# Reading a minibinder's interface with FliG

Our target is the flagellar motor switch protein FliG from Rhodobacterales.

Target sequence: MQLVEGTGATPPSASDIRRRKAAIIVQIALSKGQRLPLERLPESSQIALTREISRLRMVDRETLEQVAEEFSGLLSQVALSAPPNMDAVLEMLDGHISPTAAAVLREENARLSGADPWPRVLVLSAEELRPIMETESTEVCAVVLSKLPVSKAAKLLGLLPGERARRITYAVSRTQSVTPAAVHRIGSALAETYGRAAPTAFPEKAGRRLGEILNSSQAATRDEVLESLEQEDPQFAEEVRKAIFTFADLPNRIHKEDVAKIIRVVDGVDLTAALSSAMAAGGDEQLAADYVLDHISQRMASQLRDEIEERGRVKNSVAEAAKSRMIAAIREAADSGEFSLLSDDDEED

Starting binder sequence: PSKEELEEIAQSIEEDFERLAKELKEVKDKEGEMDPLEYARRVSSYNRQMFEPIIAYYVLVEYGFDDGDSEEEYEGYMDRFRRMYARFIRSL

Predicted structure:
């Protein structure tokens, strides 16, 4: 009776086992890019779940496979889309978990990311995907089309001979029987043969990301970074430069006919803060502010000028944040098709 | 979490699942009226969306009860979960 009294170890309770299994299922779903609305759960449950997930980094593969099988092949069948990454999940959890839990999840995400092969295939242009569609079986091609947005799938089919396109389109109607495991194997094979380099921790283009960071930097800092980068990697420096879109660039990037649309998409508080700061700064920023005011109705321009005078001096940090949000709103409207942005390479309007 | 909070959240999740299930049925009823590629993408999208409340409900129940709580109440919620899960599986 007394042999192991001194061990002190307490076996896990039934609820402990159930909670661990649930955490394993959640981690499997998140690793496959499934969006989970965890913020709807009670805060105590969110904290407990997050702690259990953080402990799972030591769970062996046999246990993970057993739990996945127990919960059925459902998780394998559902997780076939391009994933929202863990960063998207962590943004959803923001304000609902502790900073420590968030840090642990970010570290675990860095170790586990990149398992899905499909992003490496789907990033290819329609022209780059064409060899796949001409070389691979119609069944493989049907899976590729099923993964693409409608517009890209339509463009890709248009690049193929008509008979080939018809056979592939017919095969799409029969993809309902293709298992998630088969789709994953197809994606892996395509990624190895045709895919871009292995995913990085920052899946977006490095040039665009650095350009966005520099948009929030002071002009002197931005110019120093670009000059240094030009000396080391001229091609990358050009990519970064094209991604830069600052307030001062408005006259060069927005057609005069589209300026009134900016007023509708930009928050009024941000607009007056940005204009006030730009007019006080002089130079290219003042020219950009004048461009905006000169290409809207005189009534609107007069109202904005009055608001700018009433607002007075704006702190630099407030003004820069307002300009950044203003530019982001303009980019979003342009991306949605409300108008087109001009570029340095496109001097036709 | 209190029993009232747990039930309120459980009902909210069930309502979201039911809405998605009804929308999926409408898509399936129109299969012959849409492009096969678009049909496959819409059905797949709904199946992925319906999985969200399934997992949320599972976590709600497993983290909302411990060994000291009523086994009968726990099993009541698990029966509701299992019915929702079975309906989801049949929709695949």
């Amino acid at each position: 009776m007394q042999l192991v009294e001194g061990t002190g170890a307490t076996p896990p309770s039934a609820s402990d086992i159930r909670r661990r299994k649930a955490a394993i299922i959640v981690q499997i779903a998140l690793s496959k890019g499934q969006r989970l609305p965890l913020e709807r759960l009670p805060e105590s449950s969110q904290i407990a779940l997050t702690r259990e997930i953080s402990r799972l980094r030591m769970v062996d593969r046999e246990t993970l496979e057993q739990v996945a099988e127990e919960f059925s092949g459902l998780l394998s069948q559902v997780a076939l889309s391009a994933p929202p990454n863990m960063d998207a999940v962590l943004e959803m959890l923001d304000g609902h978990i502790s900073p420590t839990a968030a840090a642990v999840l970010r570290e675990e995400n860095a170790r586990l990311s990149g398992a899905d092969p499909w992003p490496r295939v789907l990033v290819l242009s329609a022209e780059e995907l064409r060899p796949i569609m001409e070389t691979e079986s119609t069944e493989v091609c049907a899976v590729v089309l099923s993964k693409l947005p409608v517009s890209k799938a339509a463009k890709l089919l248009g690049l193929l001979p008509g008979e080939r396109a018809r056979r592939i389109t017919y095969a799409v109607s029969r993809t309902q029987s293709v298992t998630p495991a088969a789709v994953h194997r197809i994606g892996s094979a395509l990624a190895e043969t045709y895919g871009r380099a292995a995913p990085t921790a920052f899946p977006e283009k490095a040039g665009r990301r650095l350009g966005e960071i520099l948009n929030s930097s002071q002009a002197a800092t931005r110019d120093e970074v670009l000059e240094s980068l030009e000396q080391e990697d001229p091609q990358f420096a050009e990519e970064v430069r094209k991604a830069i879109f600052t307030f001062a660039d408005l006259p060069n990037r927005i057609h005069k006919e589209d300026v009134a649309k900016i007023i509708r998409v930009v928050d009024g508080v941000d607009l007056t803060a940005a204009l006030s700061s730009a007019m006080a700064a002089g130079g290219d920023e003042q020219l950009a502010a004048d461009y905006v005011l000169d290409h809207i109705s005189q009534r609107m321009a007069s109202q904005l000028r009055d608001e700018i005078e009433e607002r007075g001096r704006v702190k630099n940090s407030v003004a820069e944040a307002a300009k950044s949000r203003m530019i982001a709103a303009i980019r979003e409207a342009a991306d949605s098709g409300e108008f087109s942005l001009l570029s340095d390479d496109d001097e036709e309007d | 979490p209190s029993k009232e909070e747990l039930e309120e959240i459980a009902q909210s999740i069930e309502e979201d699942f039911e809405r998605l299930a009804k929308e999926l049925k409408e898509v399936k009823d129109k299969e012959g009226e849409m492009d096969p590629l678009e049909y496959a993408r819409r059905v797949s999208s709904y199946n992925r969306q319906m999985f969200e409340p399934i997992i949320a409900y599972y976590v709600l129940v497993e983290y909302g009860f411990d060994d000291g709580d009523s086994e009968e109440e726990y099993e009541g919620y698990m029966d509701r979960f299992r019915r929702m899960y079975a309906r989801f599986i049949r929709s695949l």

All the structures and binding effects we discuss are computed predictions, and none has been tested by experiment.

## The end of the second helix

We begin with Tyr63Gln. The binder's tyrosine lies against target Arg19, Ser45, Ala48 and Leu49, and hydrogen-bonds to Arg19 through both its backbone and its side chain. The substitution is predicted to be severely damaging. No reliable bound arrangement emerges, so we cannot assign contacts to the glutamine, but it probably cannot replace the ring's broad packing surface. We keep the starting design.

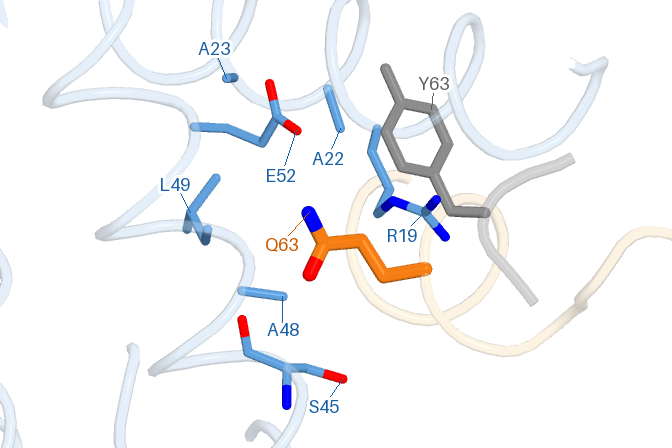
Tyr63Gln near target Arg19, Ser45, Ala48 and Leu49, with the old side chain gray, the new one orange and target residues blue. These views use one predicted model apiece and draw its polar contacts as dashes; the text goes by what most predictions agree on, which may be fewer bonds.

## Along the first and second helices

Next comes Ile9Leu, in the first helix, where isoleucine rests on target Pro42. This is predicted to be tolerated, with no real gain. Leucine also meets Pro42, while the binder shifts and its Ser12 loses a backbone hydrogen bond to target Arg40. Either hydrophobic shape seems adequate, and isoleucine stays.

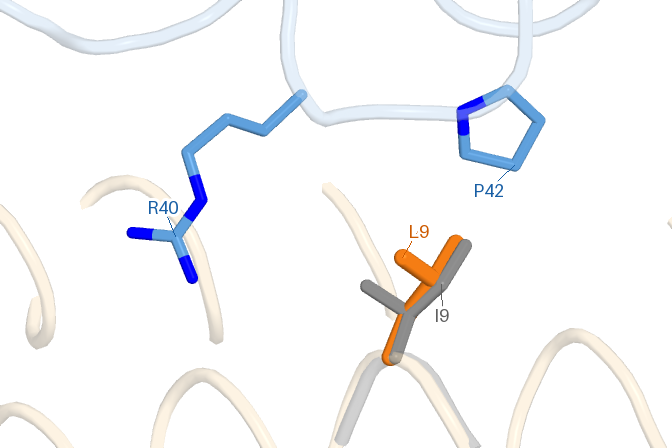
Ile9Leu beside target Arg40 and Pro42, with the old binder overlaid on the new pose.

Arg41Tyr changes a second-helix residue that has no lasting contact with FliG. Predicted binding is essentially unchanged. The binder moves, but tyrosine finds no consistent partner either, which may be why the chemistry matters so little. We retain arginine.

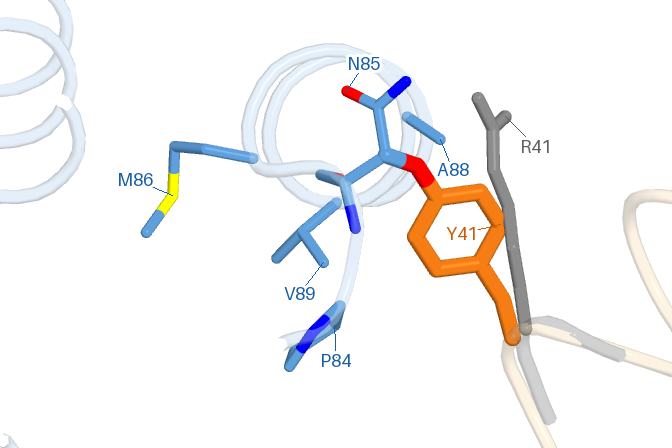
Arg41Tyr with target Pro84, Asn85, Met86, Ala88 and Val89, the old binder superimposed on the new pose.

Further along that helix, consider Ala56Leu. The alanine only grazes target Pro37 and Leu41. This variant scores above the starting design. Leucine reaches target Pro37, Leu38, Arg40 and Leu41, plausibly filling a largely nonpolar space that a methyl group leaves open. As the binder resettles, its Ser12 gives up the backbone bond to target Arg40, and its Glu52 stops packing against target Arg35. We carry Leu56 forward in the best design so far.

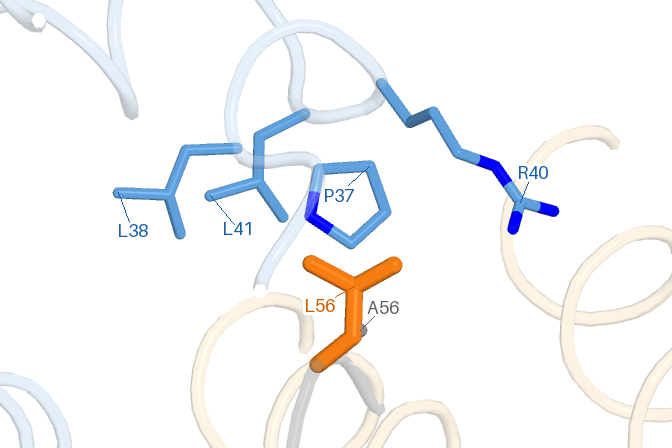
Ala56Leu among target Pro37, Leu38, Arg40 and Leu41, with the old binder overlaid on the new pose.

## Aromatic positions on the second and third helices

Now take Tyr85Leu, in the third helix, where the ring leans on target Leu75. Predicted binding is weaker than for the best design so far. Leucine still touches Leu75 and adds target Val78, so the contacts alone do not explain the result. Tyr85 stays.

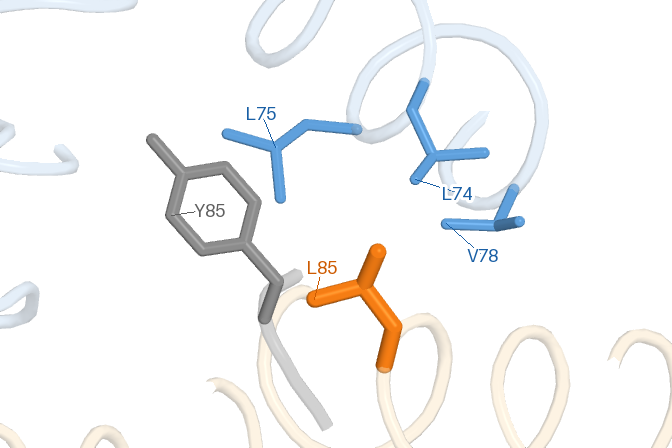
Tyr85Leu beside target Leu74, Leu75 and Val78.

Tyr63Phe returns us to the tyrosine that sits against target Arg19, Ser45, Ala48 and Leu49, and removes the hydroxyl that bonds to the Arg19 backbone. The substitution is predicted to be harmful. Phenylalanine preserves the packing and its own backbone hydrogen bond, and also reaches target Glu52. However, the side-chain bond is gone, the binder shifts, and its Tyr58 leaves target Leu74. Together with the glutamine trial, this suggests that ring and hydroxyl both contribute, and we keep tyrosine.

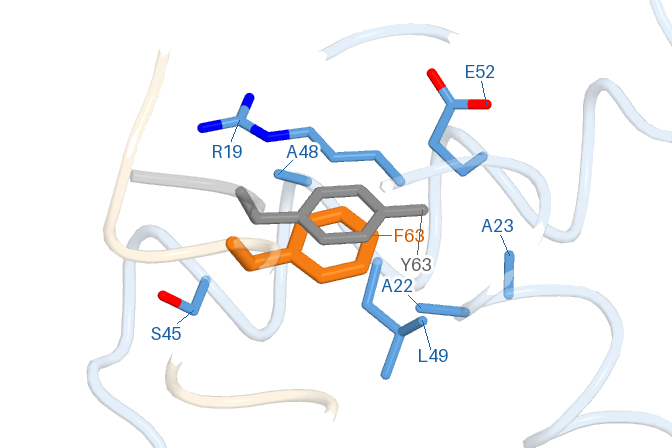
Tyr63Phe among target Arg19, Ser45, Ala48, Leu49 and Glu52.

What about Tyr74Phe? This third-helix tyrosine lies against target Arg18 and hydrogen-bonds to it. The variant scores below the best design so far. The ring still meets Arg18, so the missing hydrogen bond is the likely cost. Tyrosine remains.

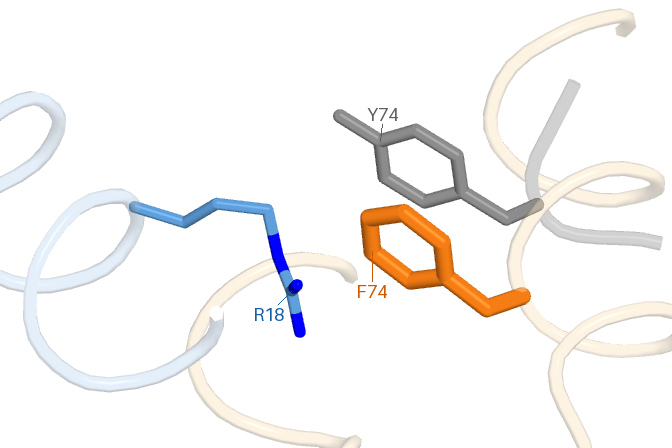
Tyr74Phe next to target Arg18.

On the same helix, Phe81Leu replaces a ring that contacts target Phe71. The substitution is predicted to be advantageous. Leucine settles against target Leu75 instead. Binder Ile54 now also reaches Leu75, binder Tyr58 meets target Ile25, and binder Arg82 hydrogen-bonds to the backbone of target Leu74, although binder Arg48 loses its backbone bond to target Gln34. Perhaps the smaller hydrophobic side chain lets the surrounding helices fit more closely. Leu81 joins Leu56 in the best design so far.

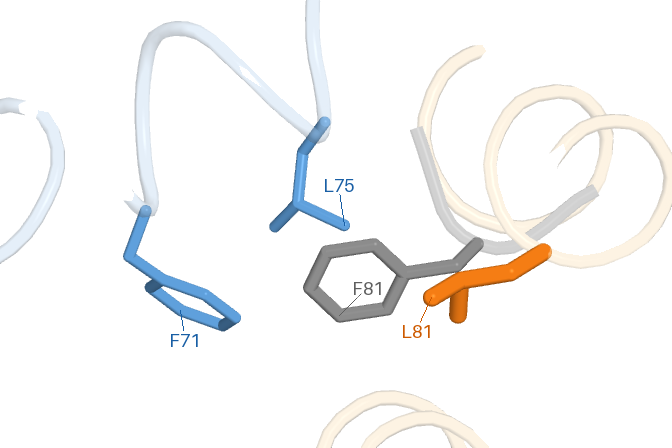
Phe81Leu with target Phe71 and Leu75.

## The middle of the second helix

Our next trial is Pro53Leu, at a proline with no persistent target contact. It is predicted to be harmless, without a clear benefit. Leucine usually suits a helix better than proline does, but here it only brushes target Arg40, probably too lightly to matter. We leave the proline in place.

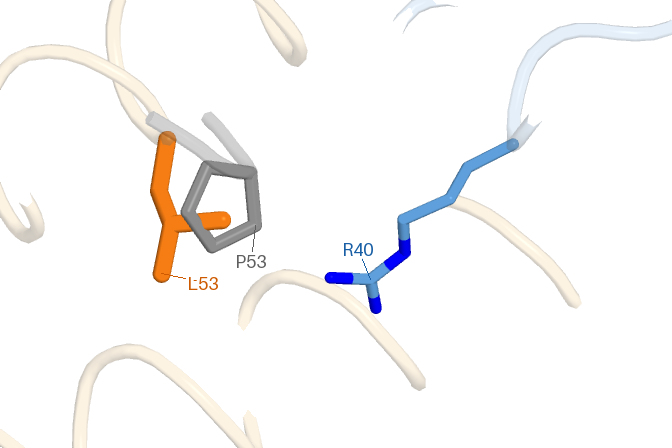
Pro53Leu near target Arg40.

Leu56Ala shortens the side chain that spans target Pro37, Leu38, Arg40 and Leu41, this time with Leu81 present in the binder. Predicted binding becomes weaker. Alanine holds only Pro37, and the binder shifts, regaining the Ser12 backbone bond to target Arg40 but separating its Ile54 from target Leu75. This supports our reading that hydrophobic reach matters here, and Leu56 stays.

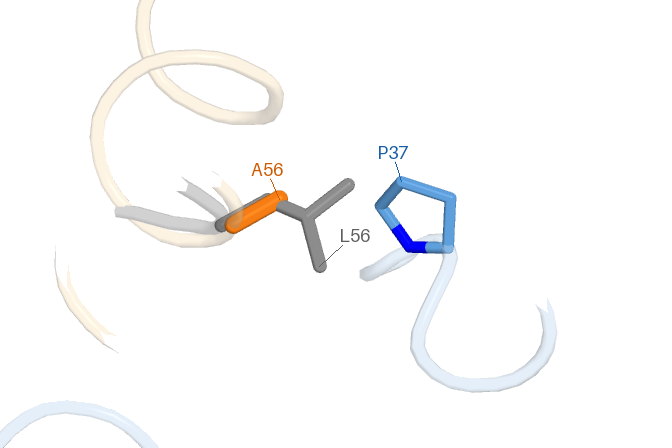
Leu56Ala beside target Pro37, with the old binder superimposed on the new pose.

Glu52Arg reverses the charge of a residue lying against target Leu36 and Pro37. The variant scores about level with the best design so far. Arginine keeps Leu36, lets go of Pro37 and hydrogen-bonds to target Gln34, an exchange that may simply balance out. We continue with glutamate.

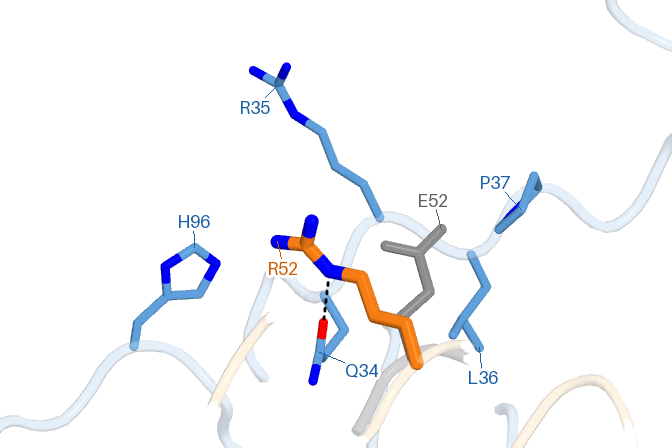
Glu52Arg with target Gln34, Arg35, Leu36, Pro37 and His96.

## Facing target Arg18

Glu62Lys is another charge reversal. This second-helix glutamate forms a salt bridge with target Arg18, rests against Arg18 and Ala22, and bonds through its backbone to target Arg19. Here the substitution is predicted to be damaging. Lysine retains the packing and the backbone bond, but puts a positive charge beside Arg18, probably turning attraction into repulsion. Binder Arg48, Phe51 and Tyr63 gain contacts, while binder Ile54 and Tyr58 lose target Leu75 and Leu74, respectively. We keep glutamate.

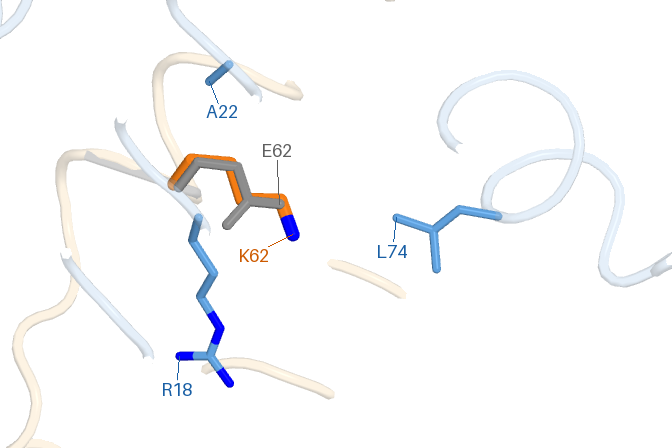
Glu62Lys near target Arg18, Ala22 and Leu74.

With Glu62Tyr, a neutral ring replaces that same salt-bridging glutamate. Predicted binding is much weaker. Tyrosine touches target Arg18 and Ala22, but has neither the salt bridge nor the backbone bond to Arg19. The binder shifts and, despite some gains elsewhere, loses the same Ile54 and Tyr58 contacts. Since a neutral ring fares worse than lysine, shape probably matters alongside charge. Glu62 remains.

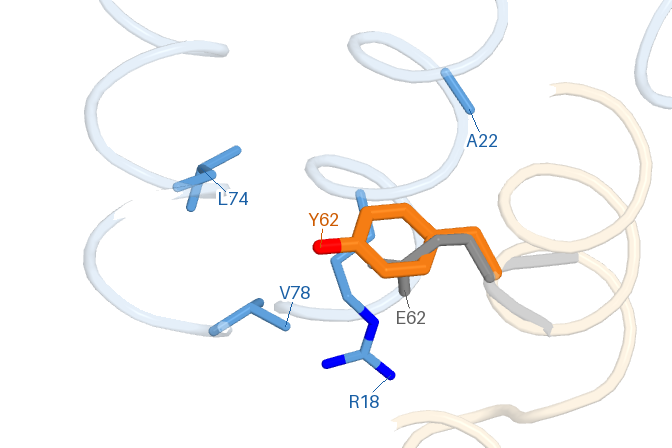
Glu62Tyr with target Arg18, Ala22, Leu74 and Val78, the old binder overlaid on the new pose.

Glu62Trp puts a larger ring system where glutamate pairs with target Arg18. It scores far below the best design so far. Tryptophan contacts target Arg18, Lys21 and Ala22 and keeps the backbone bond to Arg19, while binder Ile54 again loses target Leu75. All three replacements sacrifice the salt bridge, a likely shared cost, and aromatic bulk may add to it. We stay with glutamate.

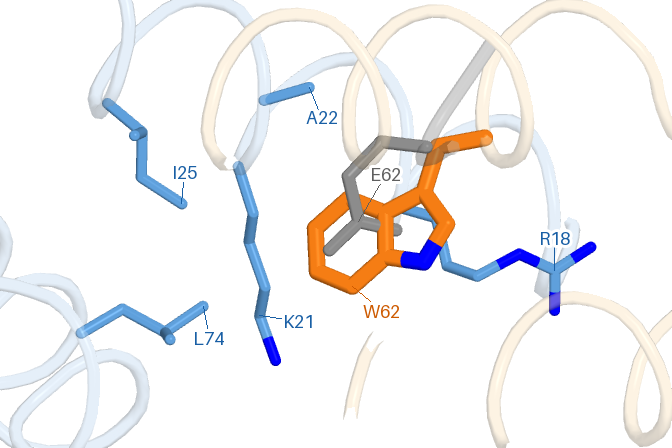
Glu62Trp among target Arg18, Lys21, Ala22, Ile25 and Leu74.

## Near target Leu93 and Leu105

Asn47Leu alters a second-helix asparagine that has no regular partner on FliG. The substitution is predicted to be harmful. Leucine just skims target Leu105. Binder Arg48 recovers its backbone bond to target Gln34, but binder Phe51, Ile54 and Tyr58 lose target Leu93, Leu75 and Leu74, respectively. The cost therefore seems indirect, arising from disturbed packing further along the helix. Asn47 stays.

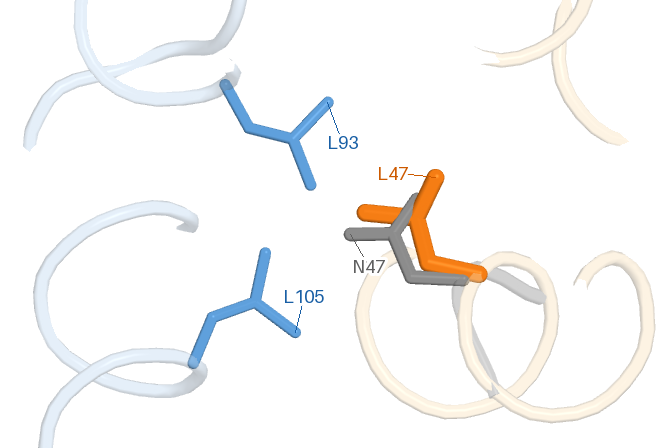
Asn47Leu near target Leu93 and Leu105, with the old binder superimposed on the new pose.

## The whole interface

The best design overall carries Ala56Leu and Phe81Leu, and its predicted binding is much stronger than that of the starting design.

Final binder sequence: PSKEELEEIAQSIEEDFERLAKELKEVKDKEGEMDPLEYARRVSSYNRQMFEPIILYYVLVEYGFDDGDSEEEYEGYMDRLRRMYARFIRSL

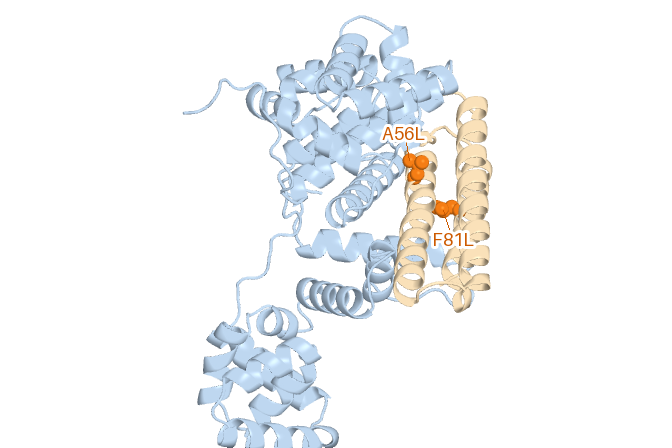
The final complex, with FliG pale blue, the binder pale orange and the side chains changed by Ala56Leu and Phe81Leu shown as orange spheres.

So what does FliG want from a binder? The predictions favor hydrophobic side chains sized to their sites: leucine over alanine at binder position 56, reaching the target stretch from Pro37 to Leu41, and leucine over phenylalanine at 81, against target Leu75. At binder position 85, which also meets Leu75, they prefer tyrosine to leucine.

Around target Arg18 and Arg19, they favor specific polar chemistry. Binder Glu62 supplies a negative charge for Arg18, and binder Tyr63 combines a packing ring with a hydroxyl for the Arg19 backbone. Tyrosine is also preferred at binder position 74, although its hydrogen bond to Arg18 does not appear in the final model.

Binder positions 9, 41, 52 and 53 accept the substitutions tried with little predicted effect. The predictions argue against a positive charge or bulky ring at 62, losing the hydroxyl at 63 or 74, and leucine at 47, where a marginal new contact comes with lost packing elsewhere.